Designing a minibinder against a Neglectibacter timonensis lipoprotein

How can a small helical protein grip a surface made entirely of loops? The site on this lipoprotein from Neglectibacter timonensis mixes acidic and nonpolar side chains with serine hydroxyls and exposed backbone. A binder has to cover the greasy parts while compensating the polar groups for any water it displaces. The structures and outcomes described here are all computed, and no affinity measurement backs them.

The target sequence, which may be one domain of the protein: MMKKSYFSLFLLTAALLLTGCAADKSAGPELRTYAYTASEEPVKPTLQFQEDGQFQFSYSVLSSQILCGAYEVQDDSLLLKAEGDSGIYVFRLNGEFLTFDAKASPKLPGFASIPDGAVFR

The starting binder, 66 residues long: NRLIKELERIIDSSNLLREHKKRLYLFLKALKRRIEKNPDGVDYEEIRREFLNMYRMFKRAEEAEQ

Predicted structure:
């Protein structure tokens, strides 16, 4: 039914479509709650992402505050722009989990007990 | 520990809603663990401030619902 020229055009088109389908792999974090599961605290620190581009970062049960704000992805860095001039907290995206970059982040209170490189799963 | 007893008394004497009291007891559970593991590493004045801030936030939230 299709002559050779249509077959060749389909093959080229299909190859371009397959190549184009991978363009959106720089997805941000999953829209779920990640937890610092290695924490020895009775309540683990958590980081939650929502569809509206907001985050909630609960870094300690000993804190009267939860950090909230908008997040942004730059390469493999996740930037948490905390409201109220609380600064920008940085995590590294590692596919299924996030790692806390304490050196690039504002200093958390000492009671937070979240070390550099803490894995949130 | 004197701080733990002080804060427990604040919760026990309060008329806060059950869910807010549970959150404050969870705070105390975490604090007890910190003191057991490394009492010298605990900033008791900072922790007292955090607890009282949370307590007052719950009090204000419940009063606003009146």
């Amino acid at each position: 039914m299709m002559k050779k020229s249509y077959f060749s055009l389909f093959l080229l088109t299909a190859a371009l479509l397959l190549t184009g389908c991978a363009a959106d792999k720089s997805a941000g974090p999953e829209l779920r709650t990640y937890a610092y599961t290695a924490s020895e605290e009775p309540v683990k620190p958590t980081l939650q992402f929502q569809e509206d581009g907001q985050f909630q970062f609960s870094y300690s049960v000993l804190s009267s505050q939860i950090l909230c704000g908008a997040y942004e992805v730059q390469d493999d860095s996740l930037l948490l722009k905390a409201e109220g001039d609380s600064g920008i907290y940085v995590f590294r995206l590692n596919g299924e989990f996030l790692t806390f970059d304490a050196k690039a982040s504002p200093k958390l209170p000492g009671f937070a007990s979240i070390p550099d490189g803490a894995v949130f799963r | 520990n004197r701080l733990i007893k002080e804060l427990e008394r604040i919760i026990d004497s309060s008329n806060l809603l059950r869910e807010h009291k549970k959150r404050l007891y969870l705070f105390l559970k975490a604090l007890k663990r910190r003191i057991e593991k490394n009492p010298d590493g605990v900033d008791y004045e900072e922790i007292r401030r955090e607890f009282l801030n949370m307590y007052r936030m719950f009090k204000r939230a419940e009063e606003a619902e009146q």

The binder meets the target with helices 2 and 3. Helix 2 faces target residues E40 to V43, V61, L62, F111 and S113, while helix 3 lies against target L62, S64 and F111. Every change is made in the binder, and each design is built on and compared with the template, meaning the best design so far.

1. What happens when F27L, R34K and N53W are made together? Prediction: the combination is severely damaging. In the template, binder F27 rests against target L62, and binder N53 grazes target S64. Binder R34 forms a salt bridge with target E41, lies against L62 and F111, and hydrogen-bonds to S113 and the F111 backbone. The design cannot be placed reliably on the target, so its new contacts are unknown. It keeps the positive charge at 34, removes an aromatic ring at 27 and adds a bulky one at 53, and these effects cannot be separated here.

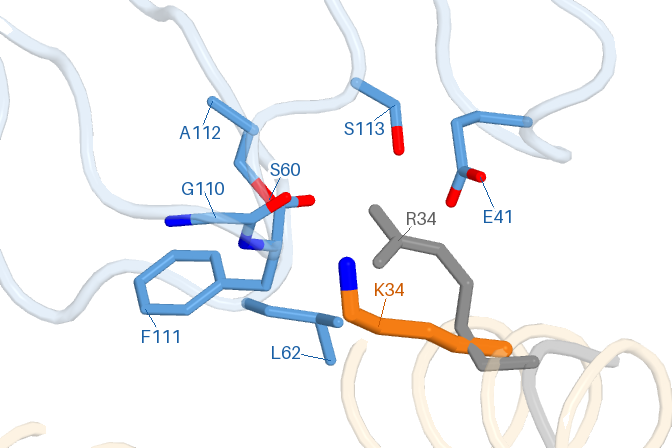
R34K is overlaid on the template's pose near target E41, L62, F111 and S113, with the old side chain gray, the new one orange and target residues blue. The close-ups each come from a single predicted structure, whose polar contacts are dashed; some don't hold up in repeat predictions, and the text doesn't count them.

2. How does the binder respond to L31M and E50H? Prediction: this design is expected to be a much weaker binder. Binder L31, on helix 2, only brushes target L62 in the template. Binder E50, on helix 3, hydrogen-bonds to the side chain and backbone of target S64 and leans on F111. No dependable binding arrangement emerges after the changes. A carboxylate can accept hydrogen bonds from a hydroxyl and a backbone amide at once, which histidine may struggle to copy, although L31M could also contribute.

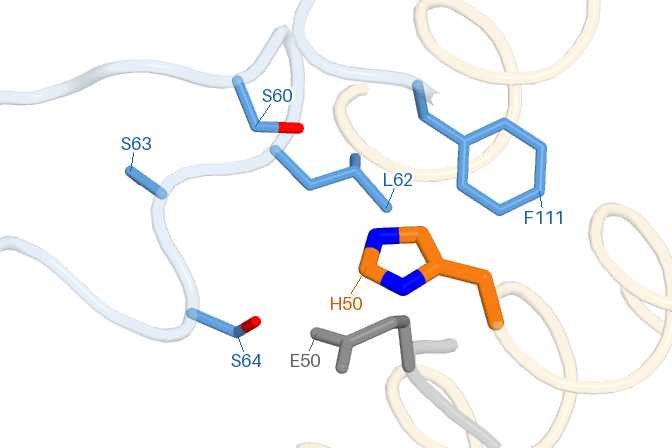
E50H is shown with target S60, L62, S63, S64 and F111.

3. What do R34N, E46F and N53S do to the complex? Prediction: they destabilize it greatly. Binder N34 still touches target L62 and F111, but a hydrogen bond replaces the salt bridge to E41, and the bonds to S113 and the F111 backbone disappear. Binder F46 keeps the contact with target F111, and binder S53 stays at the fringe of target S64. Elsewhere, binder R33 gains a salt bridge to target E40, while binder E50 loses touch with target F111. Short, neutral asparagine is a plausible cause of the decline, though it is not tested alone.

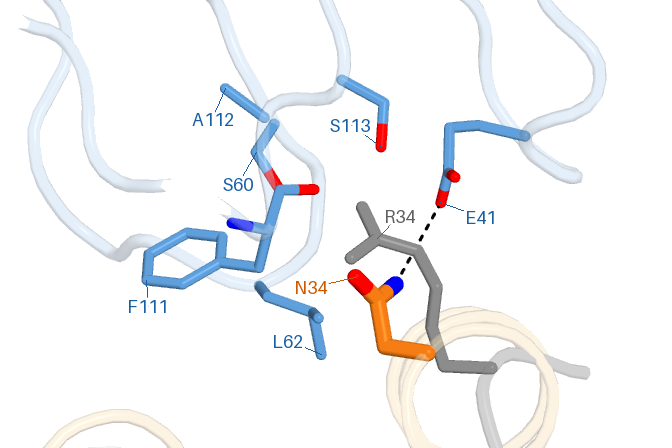
R34N appears among target E41, L62, F111 and S113.

4. Where do F27L and E50Q leave the design? Prediction: it is far inferior by the score. Leucine replaces the ring that lies against target L62, and glutamine replaces the carboxylate that bonds to target S64. The binder's placement is too uncertain to show what either new residue does. Glutamine is about the size of glutamate, but it has no charge and swaps an acceptor oxygen for a donor group. That difference, poorer packing at 27, or both could be responsible.

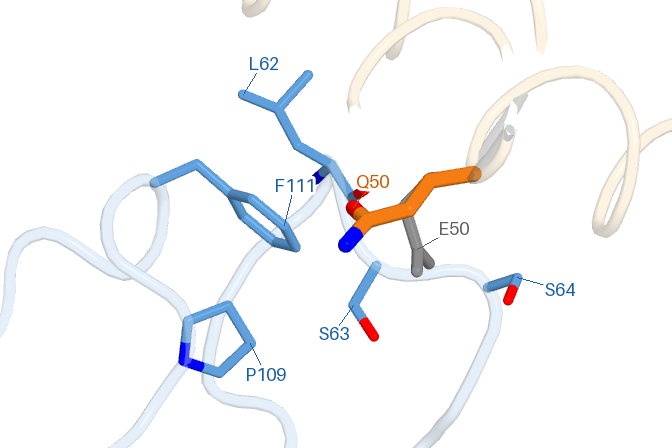
E50Q is laid onto the template's pose beside target L62, S63, S64 and F111.

5. What follows from L52D and M54L, both on helix 3? Prediction: the pair is advantageous. Binder position 52 has no lasting contact with the target as either leucine or aspartate. Binder L54 sits against target S64, as methionine does. The new interaction lies on helix 2, where binder R23 adds a hydrogen bond to the backbone of target S63 alongside its bond to V61. The less flexible leucine may settle the helices a little differently, but neither change can be credited alone. Both are carried forward in the new template.

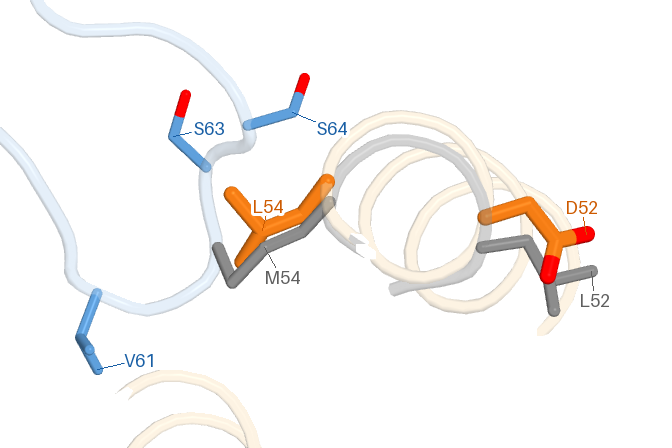
M54L and L52D are shown with target V61, S63 and S64.

6. How does this template fare with R23T, K37P and E50M? Prediction: the set is computed to be highly unfavorable. Beforehand, binder R23 bonds to the backbone of target V61 and S63, binder K37 pairs with target E40, and binder E50 bonds to target S64. Afterward, no trustworthy complex is found. Each change has a possible cost: threonine lacks the reach of arginine, proline removes a charge and can distort a helix, and methionine cannot reproduce a carboxylate's hydrogen bonds.

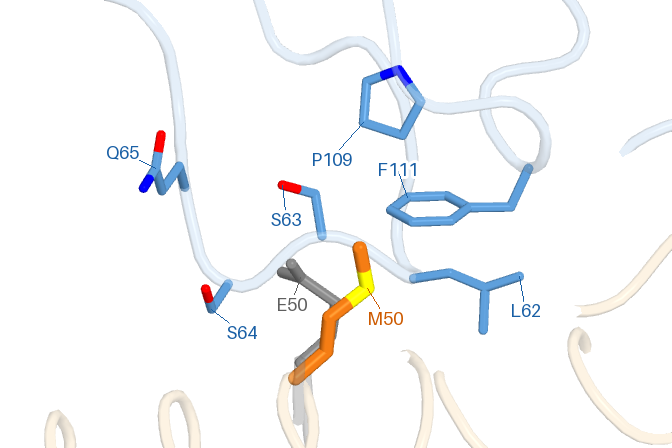
E50M is superimposed on the template's pose near target S63, S64, Q65 and F111.

7. What is the effect of A30G, R33Y and R34D along helix 2? Prediction: they strongly destabilize the complex. In the template, binder A30 nestles against target P42 and L62, binder R33 bonds to the backbone of target E40, and binder R34 pairs with target E41. The new contacts cannot be read with any confidence. Aspartate at 34 would bring a negative charge near that glutamate, so repulsion is a reasonable suspect. Glycine also gives up a packing methyl group and tends to loosen helices, while the part played by tyrosine is unclear.

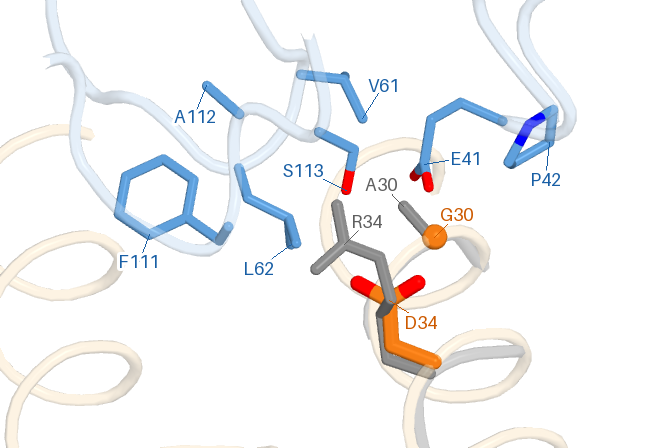
R34D and A30G are laid onto the template's pose with target E41, P42, L62 and F111.

8. What comes of combining K29L, R34K and M57Q? Prediction: the design is expected to be a stronger binder. Binder L29 keeps the contact with target P42, offering a nonpolar side chain to the proline ring. Binder K34 preserves the arginine's interactions with target E41, L62, F111 and S113. On helix 3, binder Q57 hydrogen-bonds to the backbone of target S64, which methionine only skims. Any of these may contribute, and all three changes pass into the template. Since lysine is accommodated here, F27L or N53W now looks the likelier problem in design 1.

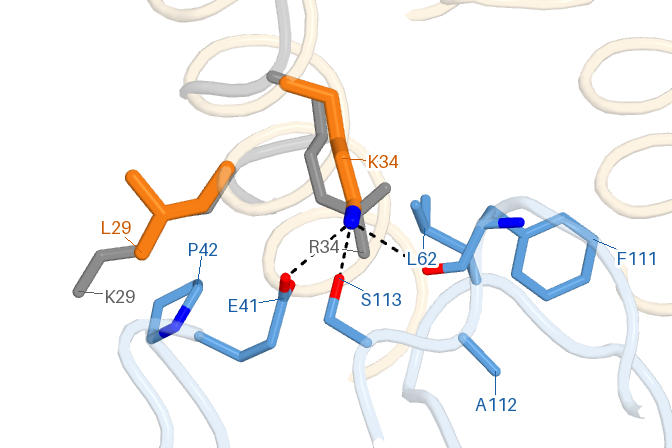
R34K and K29L are drawn with target E41, P42, L62, F111 and S113.

9. How do A30S, E46I and L54A affect the design? Prediction: together they are very damaging. In the template, binder A30 fits against target P42 and L62, binder E46 against target F111, and binder L54 against target S64. The altered binder has no well-defined position on the target. Serine may put a hydroxyl into a snug nonpolar spot, and alanine at 54 may leave a gap, but the branched isoleucine at 46 cannot be ruled out.

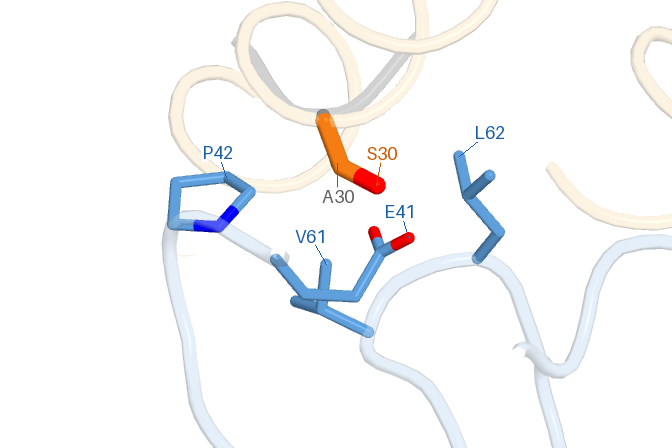
A30S is overlaid on the template's pose near target E41, P42, V61 and L62.

10. What do I4V and E8Y on helix 1 bring? Prediction: they are tolerated, with no clear gain, so the template stays. Neither position holds a contact with the target before or after. Trimming one side chain and making another aromatic probably matters little because both lie away from the interface.

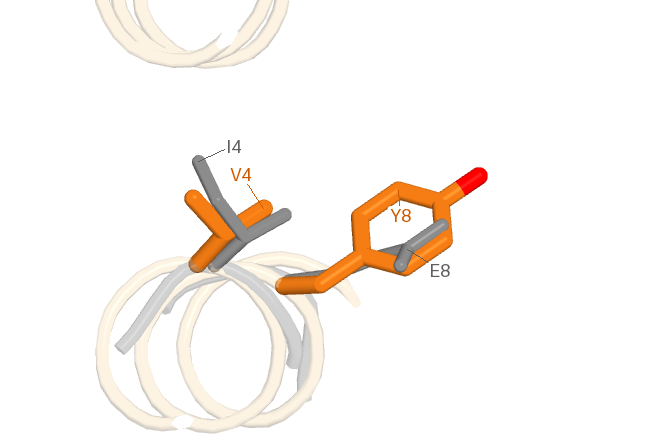
I4V and E8Y are shown with no target residue close enough to draw.

11. What happens with L29A, R33Q and E50P? Prediction: the result is far inferior to the template by the score. Binder A29 no longer reaches target P42, and binder Q33 exchanges contact with P42 for a hydrogen bond to the target's E40 backbone. Binder P50 touches target S63 but loses the bonds to S64 and the contact with F111. Binder I47 also parts from target L62, while binder E46 gains a bond to the backbone of target G110. The lost packing and the missing bonds to S64 probably outweigh these gains, and proline may bend helix 3 as well.

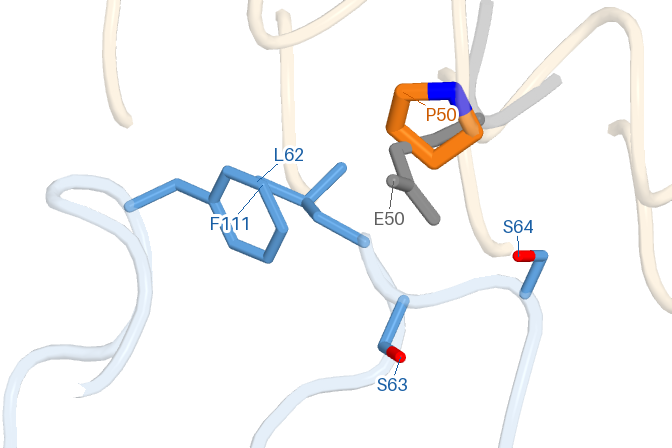
E50P is shown beside target L62, S63, S64 and F111.

12. How does a design carrying K22E, D40G and I47M compare? Prediction: it is expected to bind about as well as the template, which is retained. Binder positions 22, on helix 2, and 40, in a loop, make no persistent contact with the target in either form. Binder M47 lies against target L62 and F111 just as isoleucine does, suggesting that this patch accepts more than one nonpolar shape.

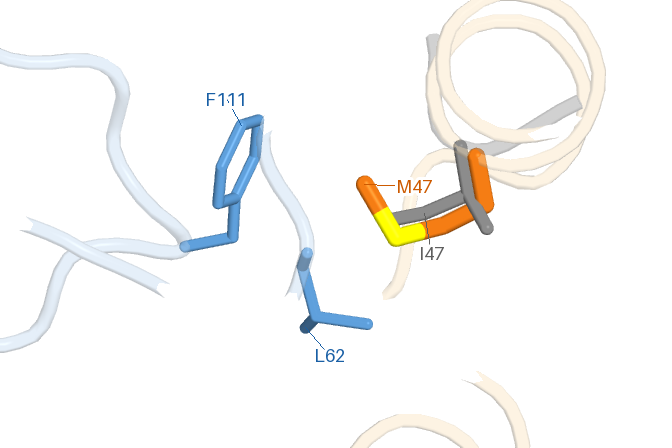
I47M appears with target L62 and F111.

13. What results from N1S and Q66N at the ends of the chain? Prediction: the pair is computed to be neutral, and it is not carried forward. Both changes exchange one polar residue for another, and neither end of the binder engages the target steadily before or after.

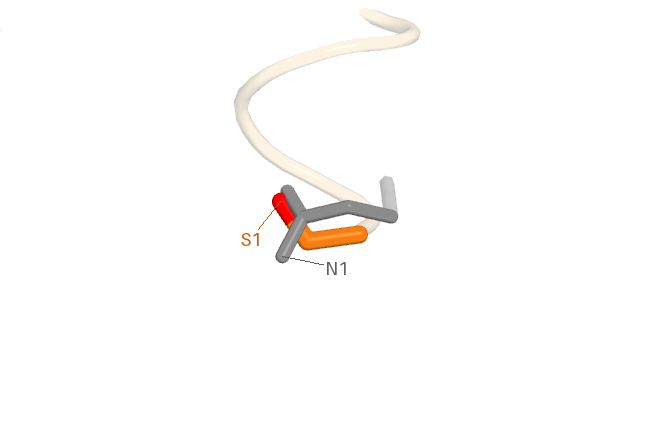
N1S is shown without target residues, as none lies close enough.

14. How does the complex respond to L31V and R33Y? Prediction: its stability is about the same, and the template is unchanged. Binder V31, like leucine, only grazes target L62. Binder R33 touches target P42 in this template, whereas tyrosine spreads across E40, E41 and P42 and bonds to the E40 backbone. Meanwhile, binder A30 loses contact with target P42, and binder I47 with target F111. The gains and losses may cancel, which is a reason to inspect the whole interface after a local change.

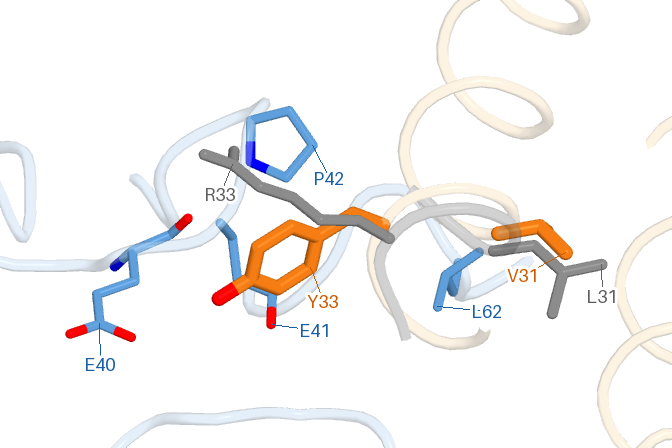
R33Y and L31V are drawn with target E40, E41, P42 and L62.

15. What is the outcome of pairing E19P with I47M? Prediction: the changes are tolerated without clear benefit, and neither is kept. Binder M47 again covers target L62 and F111, and binder position 19 has no steady partner on the target as either residue. Proline is probably acceptable here because it sits near the start of helix 2, where its missing amide hydrogen costs little.

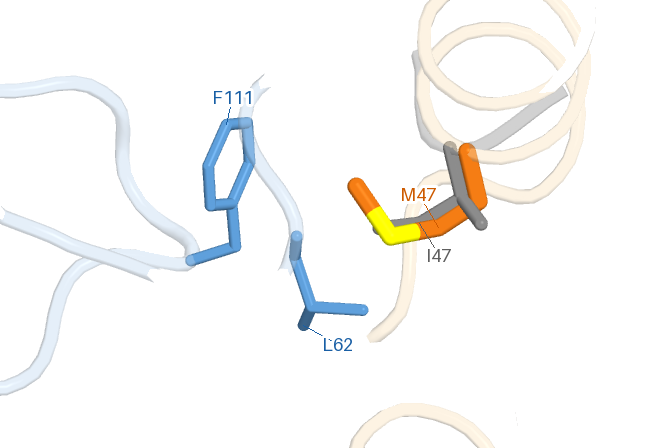
I47M is seen next to target L62 and F111.

16. What do N15T, L26Y and E65A do? Prediction: the design is about level by the score, so the template stands. Binder Y26 rests on target V43 as leucine does, which suggests there is room for a ring but little reward for it. Binder positions 15, in a loop, and 65, on helix 3, remain without lasting contact with the target.

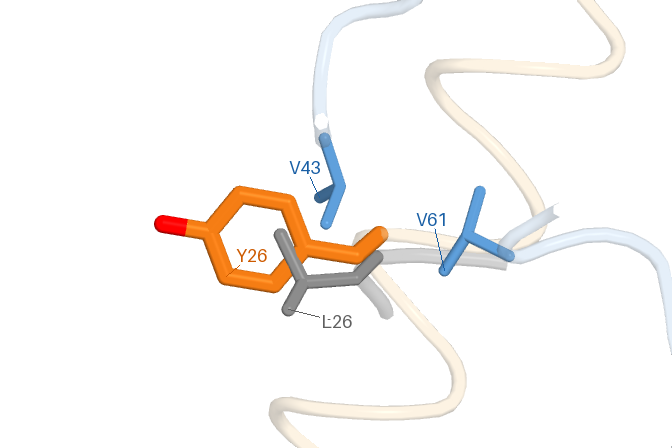
L26Y is shown with target V43 and V61.

The best design overall is design 8, which carries K29L, R34K, L52D, M54L and M57Q and is predicted to bind more strongly than the starting binder. Its interface is modelled with confidence.

Its sequence: NRLIKELERIIDSSNLLREHKKRLYLFLLALKRKIEKNPDGVDYEEIRREFDNLYRQFKRAEEAEQ

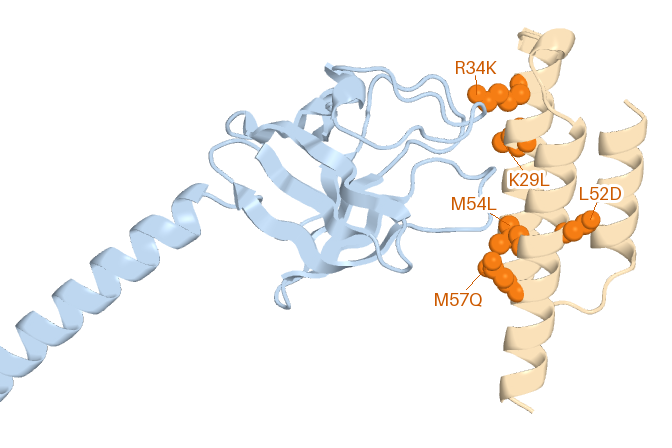
The whole final complex shows the target in pale blue and the binder in pale orange, with side chains that differ from the start as orange spheres.

What does this target want from a binder? The predictions favor nonpolar cover for target P42, V43, L62 and F111, supplied by binder L26, F27, L29, A30 and I47. Tyrosine is accepted at 26 and methionine at 47. F27 and the small A30 look safer left in place, since every design that alters either fares much worse, though always with other changes present.

Around that patch, the predictions favor long polar side chains that reach into the loops. Binder position 34 suits lysine or arginine, which pairs with target E41 and extends to F111 and S113. Binder position 50 suits glutamate, bonded to target S64. Binder R23 and Q57 add hydrogen bonds to the target backbone between V61 and S64, with binder L54 packed alongside, and binder K37 pairs with target E40.

The predictions argue against a short neutral or acidic residue at binder position 34, against replacing E50 with histidine, glutamine, methionine or proline, and against proline in the contacting stretches of the helices. Each of these warnings is inferred from combined changes. The changes tried on helix 1, in the binder's loops and at its chain ends appear to offer little predicted gain or loss.